Mutating a minibinder against a Gilvimarinus DUF4136 protein

The target is a DUF4136 domain-containing protein from Gilvimarinus.

Target sequence: MGIIDKAGRAVGFVSALMLAACTTQTQPPYETHYTSSFISVAEPGFQLRQGDSFAWLGQPEIITDDSHNIAPETLTHLRSRFEQNMRSQGFDMAASANGADYLLSAAIILGTPISEQELVEKFDIAPSLTSGAEYDAGTLVMRVISPGGMRTQWRGAIEIFTDPQQTSSERQRRVDSAVDTFARHLQPK

Starting minibinder sequence: QSFSSSSLSFYLFIRRFLSRYHGFPSKSYRLSIEGENLEEFEENLDDLLEEFGLDPDNVEISV

Backbone model:
């Protein structure tokens, strides 16, 4: 039988399994860390230049199904932070749409408060980015629009809220990070 | 090809975004993608981009 000799291997075997279980089965921090997924598409030939001017096409919006709560100040912070990033990158943030080189549209979409058809029509973006538990509740969407013909030149989406137990401070930091990501992808040549 | 749970979610996020387009009429469209674990599905991402008429060489990938 050799149980005593096997006991040394069995003890080591069990210890190795216990150590592997402790080290390899540490639970991932699903609830405490934001993981963002970002995608954008640019039309052929879209290229930004230093000194290009942007104006908002309306104010950034929160679009929600009433089951979510986001502080109204979030939009003010979103706008201010995006403008600061764009100015530091060499762009001009115009107060009026008249004469701007480009127009900006942005929304935070929480849940599915509008139809897929309306979402496509208003934001020119896939509505599935806002649905289901697998994508969590919260997407920042943005468009850059050429005023001539109101043609969308660039579209972006990023997941921002993945944990319903986030504090308002954590939500604000995720919005800020998402805004910084969008601006980083809008660099001048 | 086996993905981690987060990589599968990211791949599906990209696929859903692209699926609202009925193909891209030119390979000159440029995509930018950021997220975790992109290296786990790069080959599948290339296949996905080609499915929609995009050029994988015109994709900017960040971490």
């Amino acid at each position: 039988m050799g149980i005593i000799d096997k006991a040394g291997r069995a003890v080591g075997f069990v210890s190795a399994l216990m150590l592997a279980a402790c080290t390899t089965q540490t639970q991932p921090p699903y609830e405490t860390h934001y993981t963002s997924s970002f995608i954008s598409v640019a039309e052929p030939g879209f290229q930004l230049r230093q000194g290009d001017s942007f104006a908002w096409l309306g104010q950034p919006e929160i679009i929600t199904d009433d089951s979510h709560n986001i502080a109204p100040e979030t939009l003010t912070h979103l706008r201010s932070r995006f403008e600061q990033n764009m100015r530091s990158q060499g762009f001009d943030m115009a107060a009026s749409a008249n004469g701007a080189d480009y127009l900006l549209s942005a929304a935070i979409i929480l849940g599915t408060p509008i139809s897929e058809q309306e979402l496509v029509e208003k934001f020119d973006i896939a509505p599935s980015l806002t649905s289901g538990a697998e994508y969590d509740a919260g997407t920042l969407v943005m468009r850059v629009i050429s005023p001539g013909g109101m043609r969308t030149q660039w579209r972006g989406a990023i997941e921002i809220f993945t944990d319903p137990q986030q504090t308002s401070s954590e939500r604000q930091r995720r919005v800020d990070s998402a805004v910084d990501t969008f601006a980083r992808h809008l660099q001048p040549k | 090809q086996s993905f981690s749970s987060s990589s599968l979610s990211f791949y599906l996020f990209i696929r859903r975004f692209l699926s609202r387009y009925h193909g891209f009429p030119s390979k000159s469209y440029r995509l930018s993608i950021e997220g975790e674990n992109l290296e786990e599905f790069e080959e599948n991402l290339d296949d996905l981009l080609e499915e929609f008429g995009l050029d994988p060489d015109n994709v900017e990938i960040s971490v």

Every structure and binding effect described here is a computed prediction, and none has been measured.

F17A, in the binder's first helix, is predicted to disfavor binding. F17 rests against the target's I39, V41, I125 and A157, while alanine reaches only I39, and the binder shifts. Removing the ring probably leaves this hydrophobic patch poorly covered. The starting design remains the baseline, which changes only when a mutant improves on it.

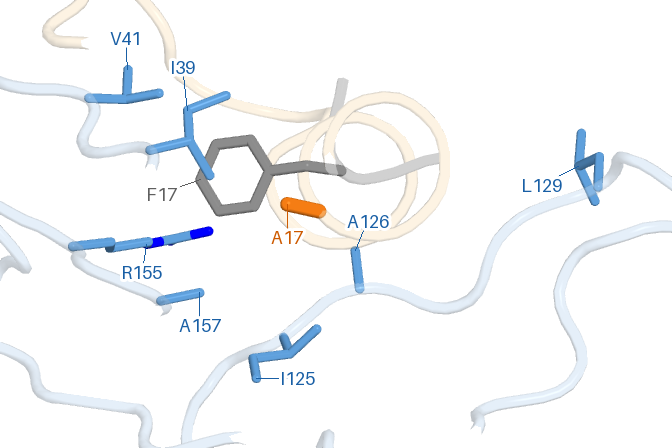
F17A near target I39, V41, I125 and A157, with the old side chain in gray, the new one in orange and target residues in blue. Only one of the repeated predictions is pictured each time, with dashes for its possible hydrogen bonds; some don't hold up in repeat predictions, and the text doesn't count them.

The double mutant Y29F and L31S may well bind less tightly than the baseline, according to the prediction. Without its hydroxyl, binder residue 29 loses a hydrogen bond to target E43, and the small, polar S31 gives up leucine's packing against target I39 and V41. Either loss could be responsible.

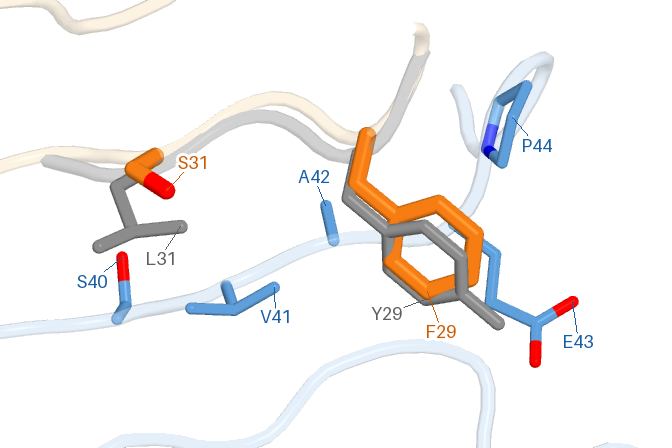
Y29F and L31S beside target S40 through P44, with the old binder overlaid on the new pose.

Once R20Y and S32Y are introduced, the modelled interaction weakens sharply. Y20 extends arginine's contact with target A126 to P127 and S128. Y32 keeps a backbone hydrogen bond to target S40 but leaves target H185, and the binder moves. One or both rings may fit awkwardly.

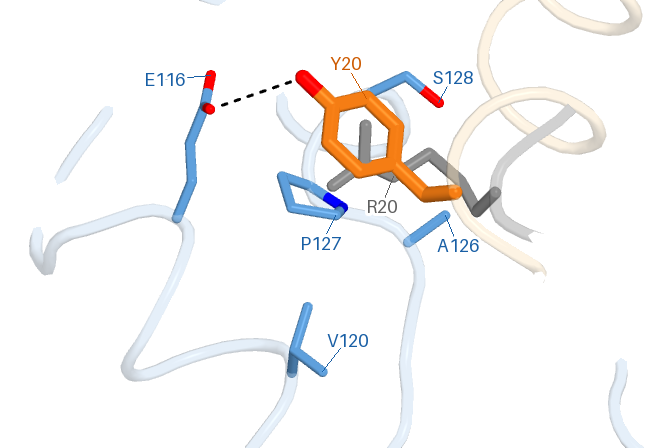
R20Y among target E116, A126, P127 and S128.

Pairing I14A with F17M has a roughly neutral influence on predicted binding. A14 only grazes target I39, and M17 holds target I39 and A157 but lets go of V41 and I125. New contacts from binder R15, S19 and R20 to target T130, L129 and A126, respectively, may compensate. Neither mutation is kept.

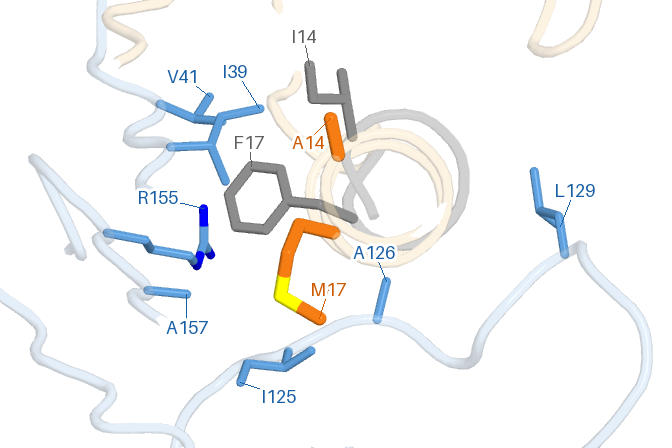
I14A and F17M near target I39, V41, I125 and A157.

Taken alone, I33L is expected to bind less tightly than the baseline. Both side chains touch target I39, but the binder shifts and its Y29 loses contacts with target E43 and P44. Isoleucine branches next to the backbone, a shape that suits strands and may help hold this one in place.

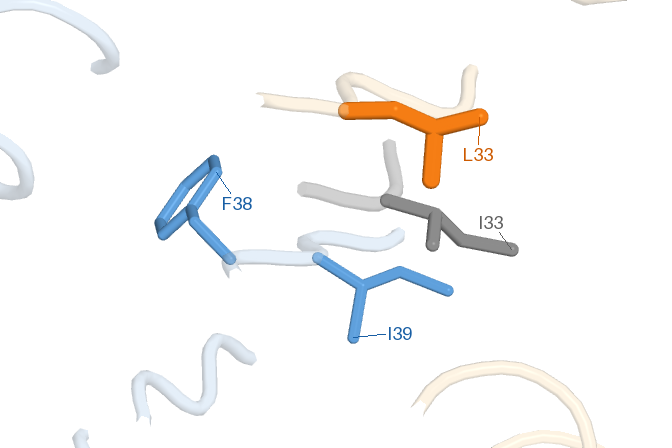
I33L beside target F38 and I39.

With F17Y and E34D in place, the predicted interaction becomes much weaker, and the binder cannot be placed reliably. In the baseline, E34 forms a salt bridge with target R184 and a hydrogen bond with target H185. Aspartate may be too short for these, or the hydroxyl of Y17 may sit badly in the hydrophobic patch.

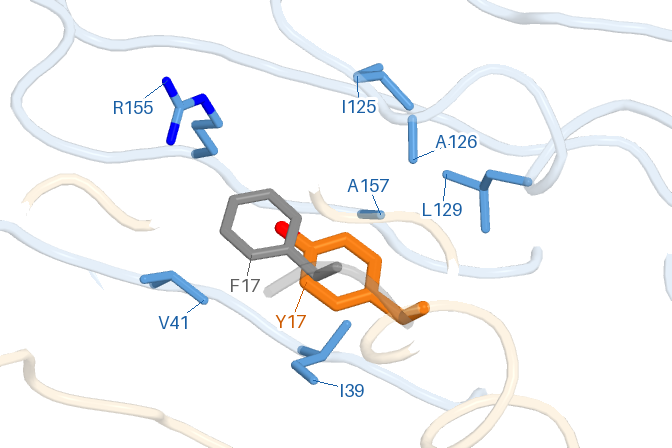
F17Y near target I39, V41, R155 and A157.

S28D and Y29S, in the loop before the binder's first strand, leave computed binding about the same. Residue 28 still touches target P44, while S29 only brushes the stretch from target V41 to P44 that tyrosine covers. The contacts do not explain why this loss is tolerated, and the baseline stays.

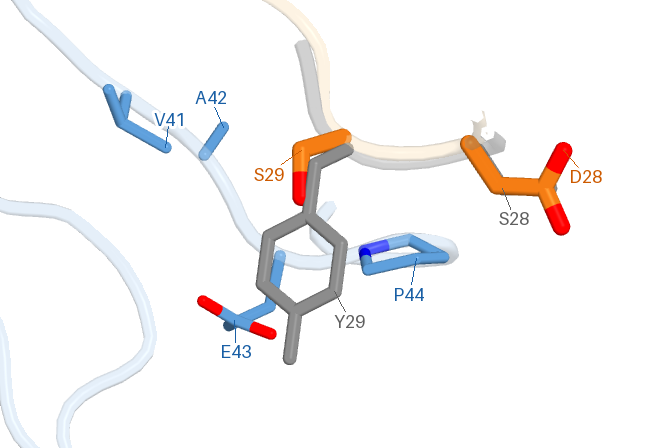
S28D and Y29S beside target V41, A42, E43 and P44.

The mutant carrying I33T and E34Q is predicted to bind far less tightly, with no dependable bound structure. Threonine offers less hydrophobic surface for target I39, and glutamine lacks the charge for a salt bridge with target R184. Both mutants that alter E34 fare badly, although neither isolates it.

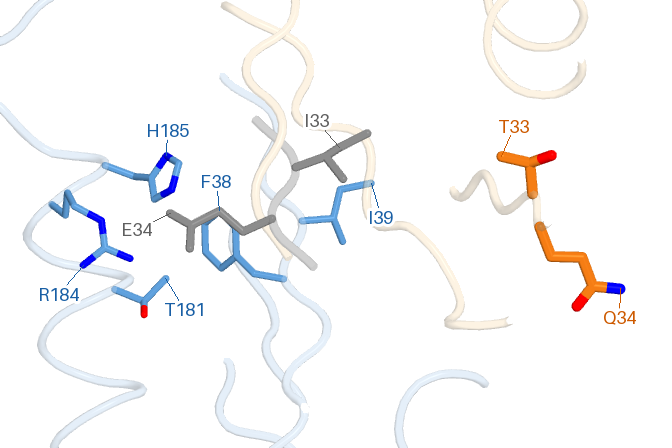
I33T and E34Q overlaid on the earlier pose, near target F38, I39, R184 and H185.

Once F13P is introduced, the modelled interaction weakens drastically, and the binder's position becomes uncertain. F13 spreads across target S37, F38, I39, Y135, A157 and E159. Proline removes that broad aromatic surface and, lacking a backbone NH, probably disturbs the helix as well.

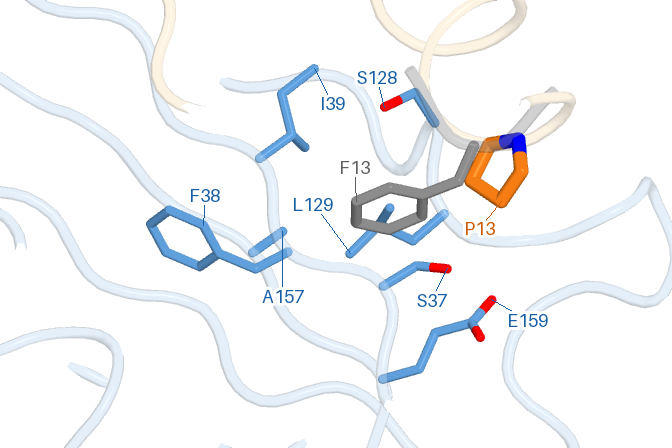
F13P among target S37, F38, I39, A157 and E159.

L31V, in the binder's first strand, strongly favors binding in the prediction. Leucine touches target I39 and V41, whereas valine touches only I39. Binder F17 gains target G156, while binder S32 and E34 stop packing against target H185. These contacts hardly explain so large a gain, but valine is compact, hydrophobic and suited to strands, so it may seat the binder better. This mutant becomes the baseline.

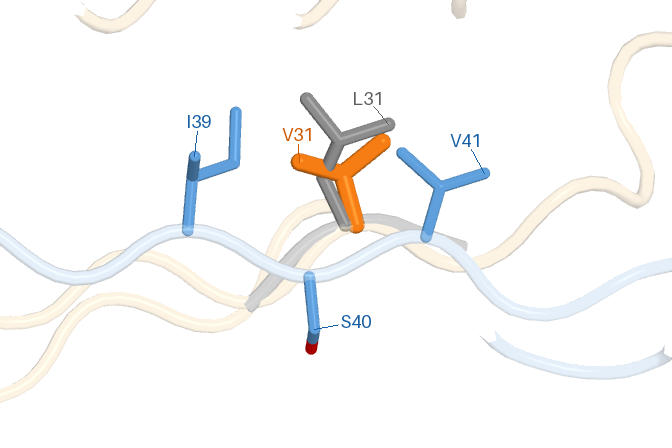
L31V beside target I39, S40 and V41.

On its own, Y21W is expected to bind about as tightly as the new baseline. Both rings lie against target V41 and R155, but tryptophan drops tyrosine's hydrogen bond to R155. The larger ring seems to bring no net benefit and is not kept.

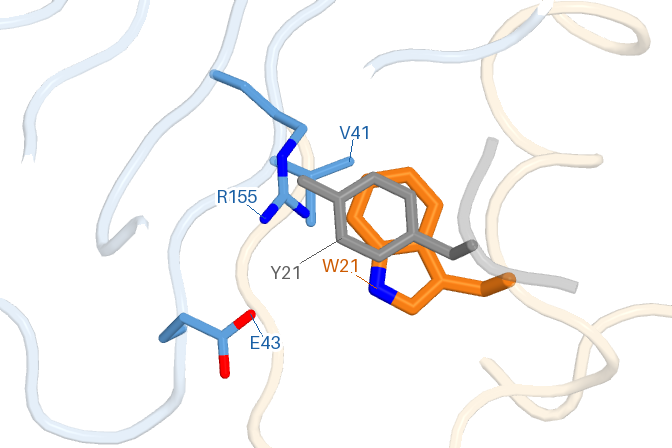
Y21W near target V41, E43 and R155.

When S19R and Y29V go in together, the predicted interaction weakens greatly. Binder residue 19 has no lasting target contact in either form. V29 keeps target V41 but loses E43 and P44, and binder F24 comes away from V41. Lost loop contacts are a plausible cause, though the earlier tolerance of Y29S with S28D suggests they are not the whole story.

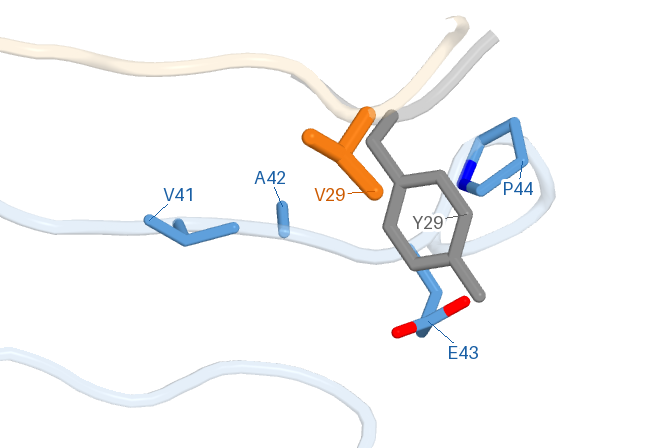
Y29V beside target V41, A42, E43 and P44.

Combining I14L with Y21Q favors predicted binding. L14 still rests on target I39, and Q21 keeps the hydrogen bond to target R155 while giving up the ring's packing. The binder shifts, and its R20 gains a salt bridge to target E116, a backbone hydrogen bond to target A126 and contact with target S128. These may account for the gain, but neither mutation can be credited separately. Both join L31V in the baseline.

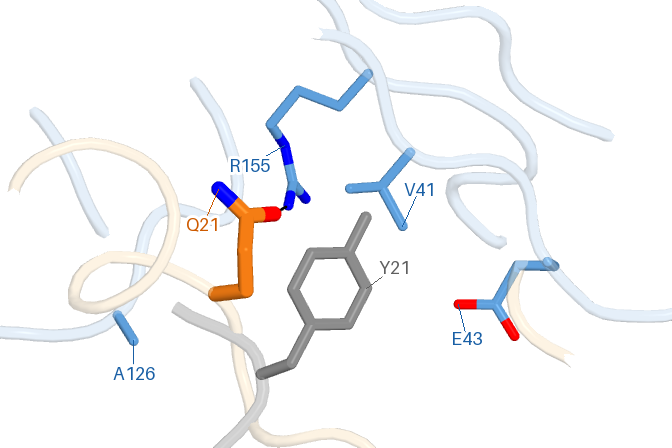
Y21Q near target V41, E43, A126 and R155.

The single mutant S9R is predicted to bind far less tightly than this baseline. S9 has no stable contact with the target, yet with arginine no reliable complex emerges. The contacts offer no explanation, though a long, charged side chain might disturb the binder's fold or crowd the interface.

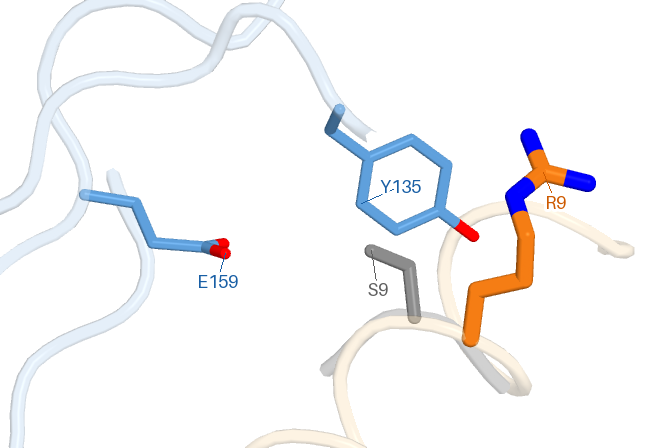
S9R overlaid on the earlier pose, near target Y135 and E159.

Once Y29V and S32T are introduced, the computed interaction is much weaker. V29 loses target P44 and the hydrogen bond to target E43, and T32 loses target H185. The binder moves, bringing its L8 and Y11 onto target F123 but breaking R20's salt bridge with target E116 and its backbone pairing with target A126.

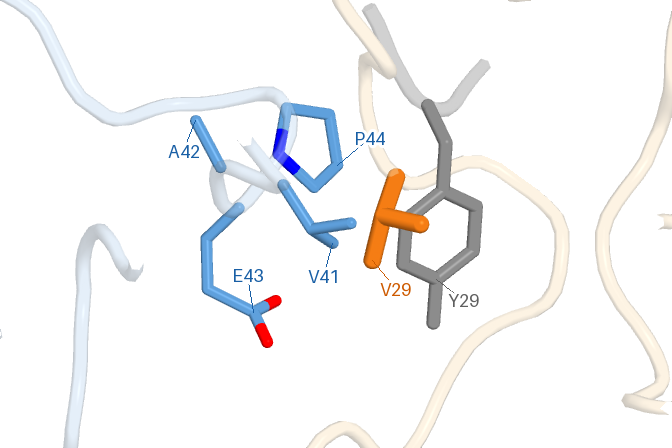
Y29V with target V41 through P44.

S32T by itself also disfavors binding in the prediction, though less severely. Threonine keeps the backbone bond to target S40 but trades target H185 for F38, and binder H22 loses its hydrogen bonds to target D124. Even an extra methyl group seems unwelcome here, and the comparison suggests that Y29V adds to the damage in the previous mutant.

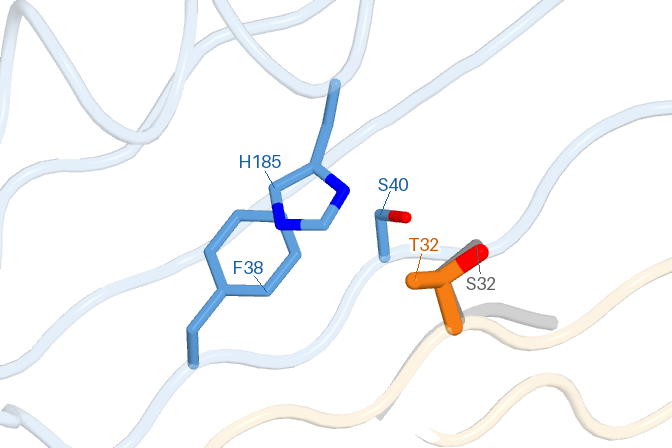
S32T beside target F38, S40 and H185.

The mutant with Y29W and S62D is expected to bind far less tightly than the baseline. W29 still covers target V41, E43 and P44 but loses the hydrogen bond to E43. In the binder's second strand, D62 gives up serine's faint contact with target H185. The lost bond, the larger ring or the new charge could each contribute.

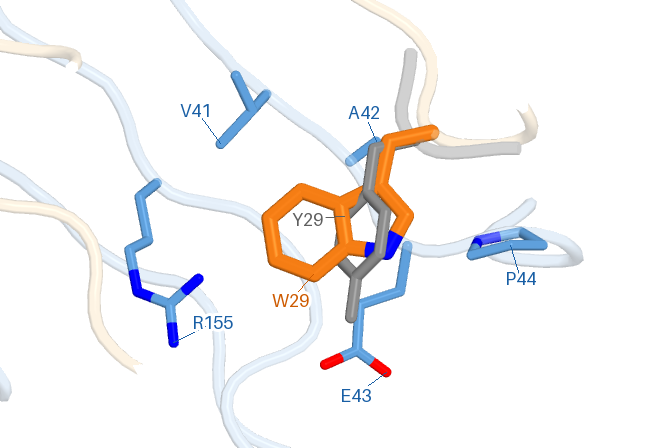
Y29W near target V41, E43, P44 and R155.

The best design overall carries I14L, Y21Q and L31V. It is predicted to bind far better than the starting design, and its interface is modelled with confidence.

Final sequence: QSFSSSSLSFYLFLRRFLSRQHGFPSKSYRVSIEGENLEEFEENLDDLLEEFGLDPDNVEISV

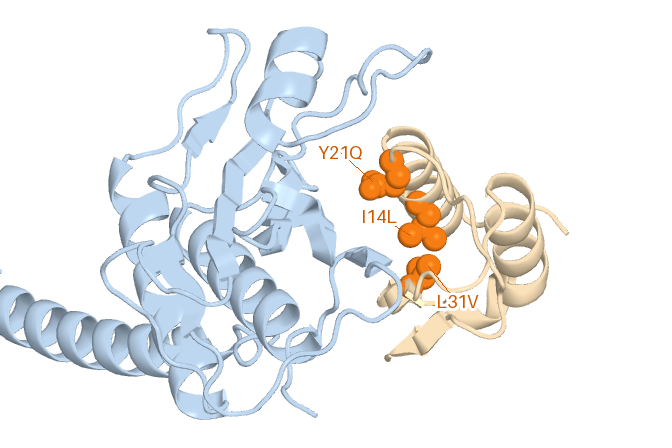
The whole final complex, with the target in pale blue, the binder in pale orange and side chains that differ from the start as orange spheres.

The predictions favor a binder that pairs a strand with the target's own, through backbone hydrogen bonds from binder R30, S32 and E34 to target A42, S40 and F38. Along that strand they prefer compact valine at 31, small serine at 32 and isoleucine at 33. Glutamate at 34, reaching target R184 and H185, looks worth keeping. The binder's helix should cover the patch around target I39 and A157, with large hydrophobic side chains at 13 and 17 supported by leucines at 14 and 18.

Around this core, the favored contacts are polar: binder R20 with target E116, a hydrogen-bonding residue such as glutamine at 21 with target R155, and probably tyrosine at 29 with target E43. The predictions argue against proline at 13, alanine at 17, leucine at 33, extra bulk at 32 and arginine at 9, even though the serine it replaces makes no lasting contact with the target.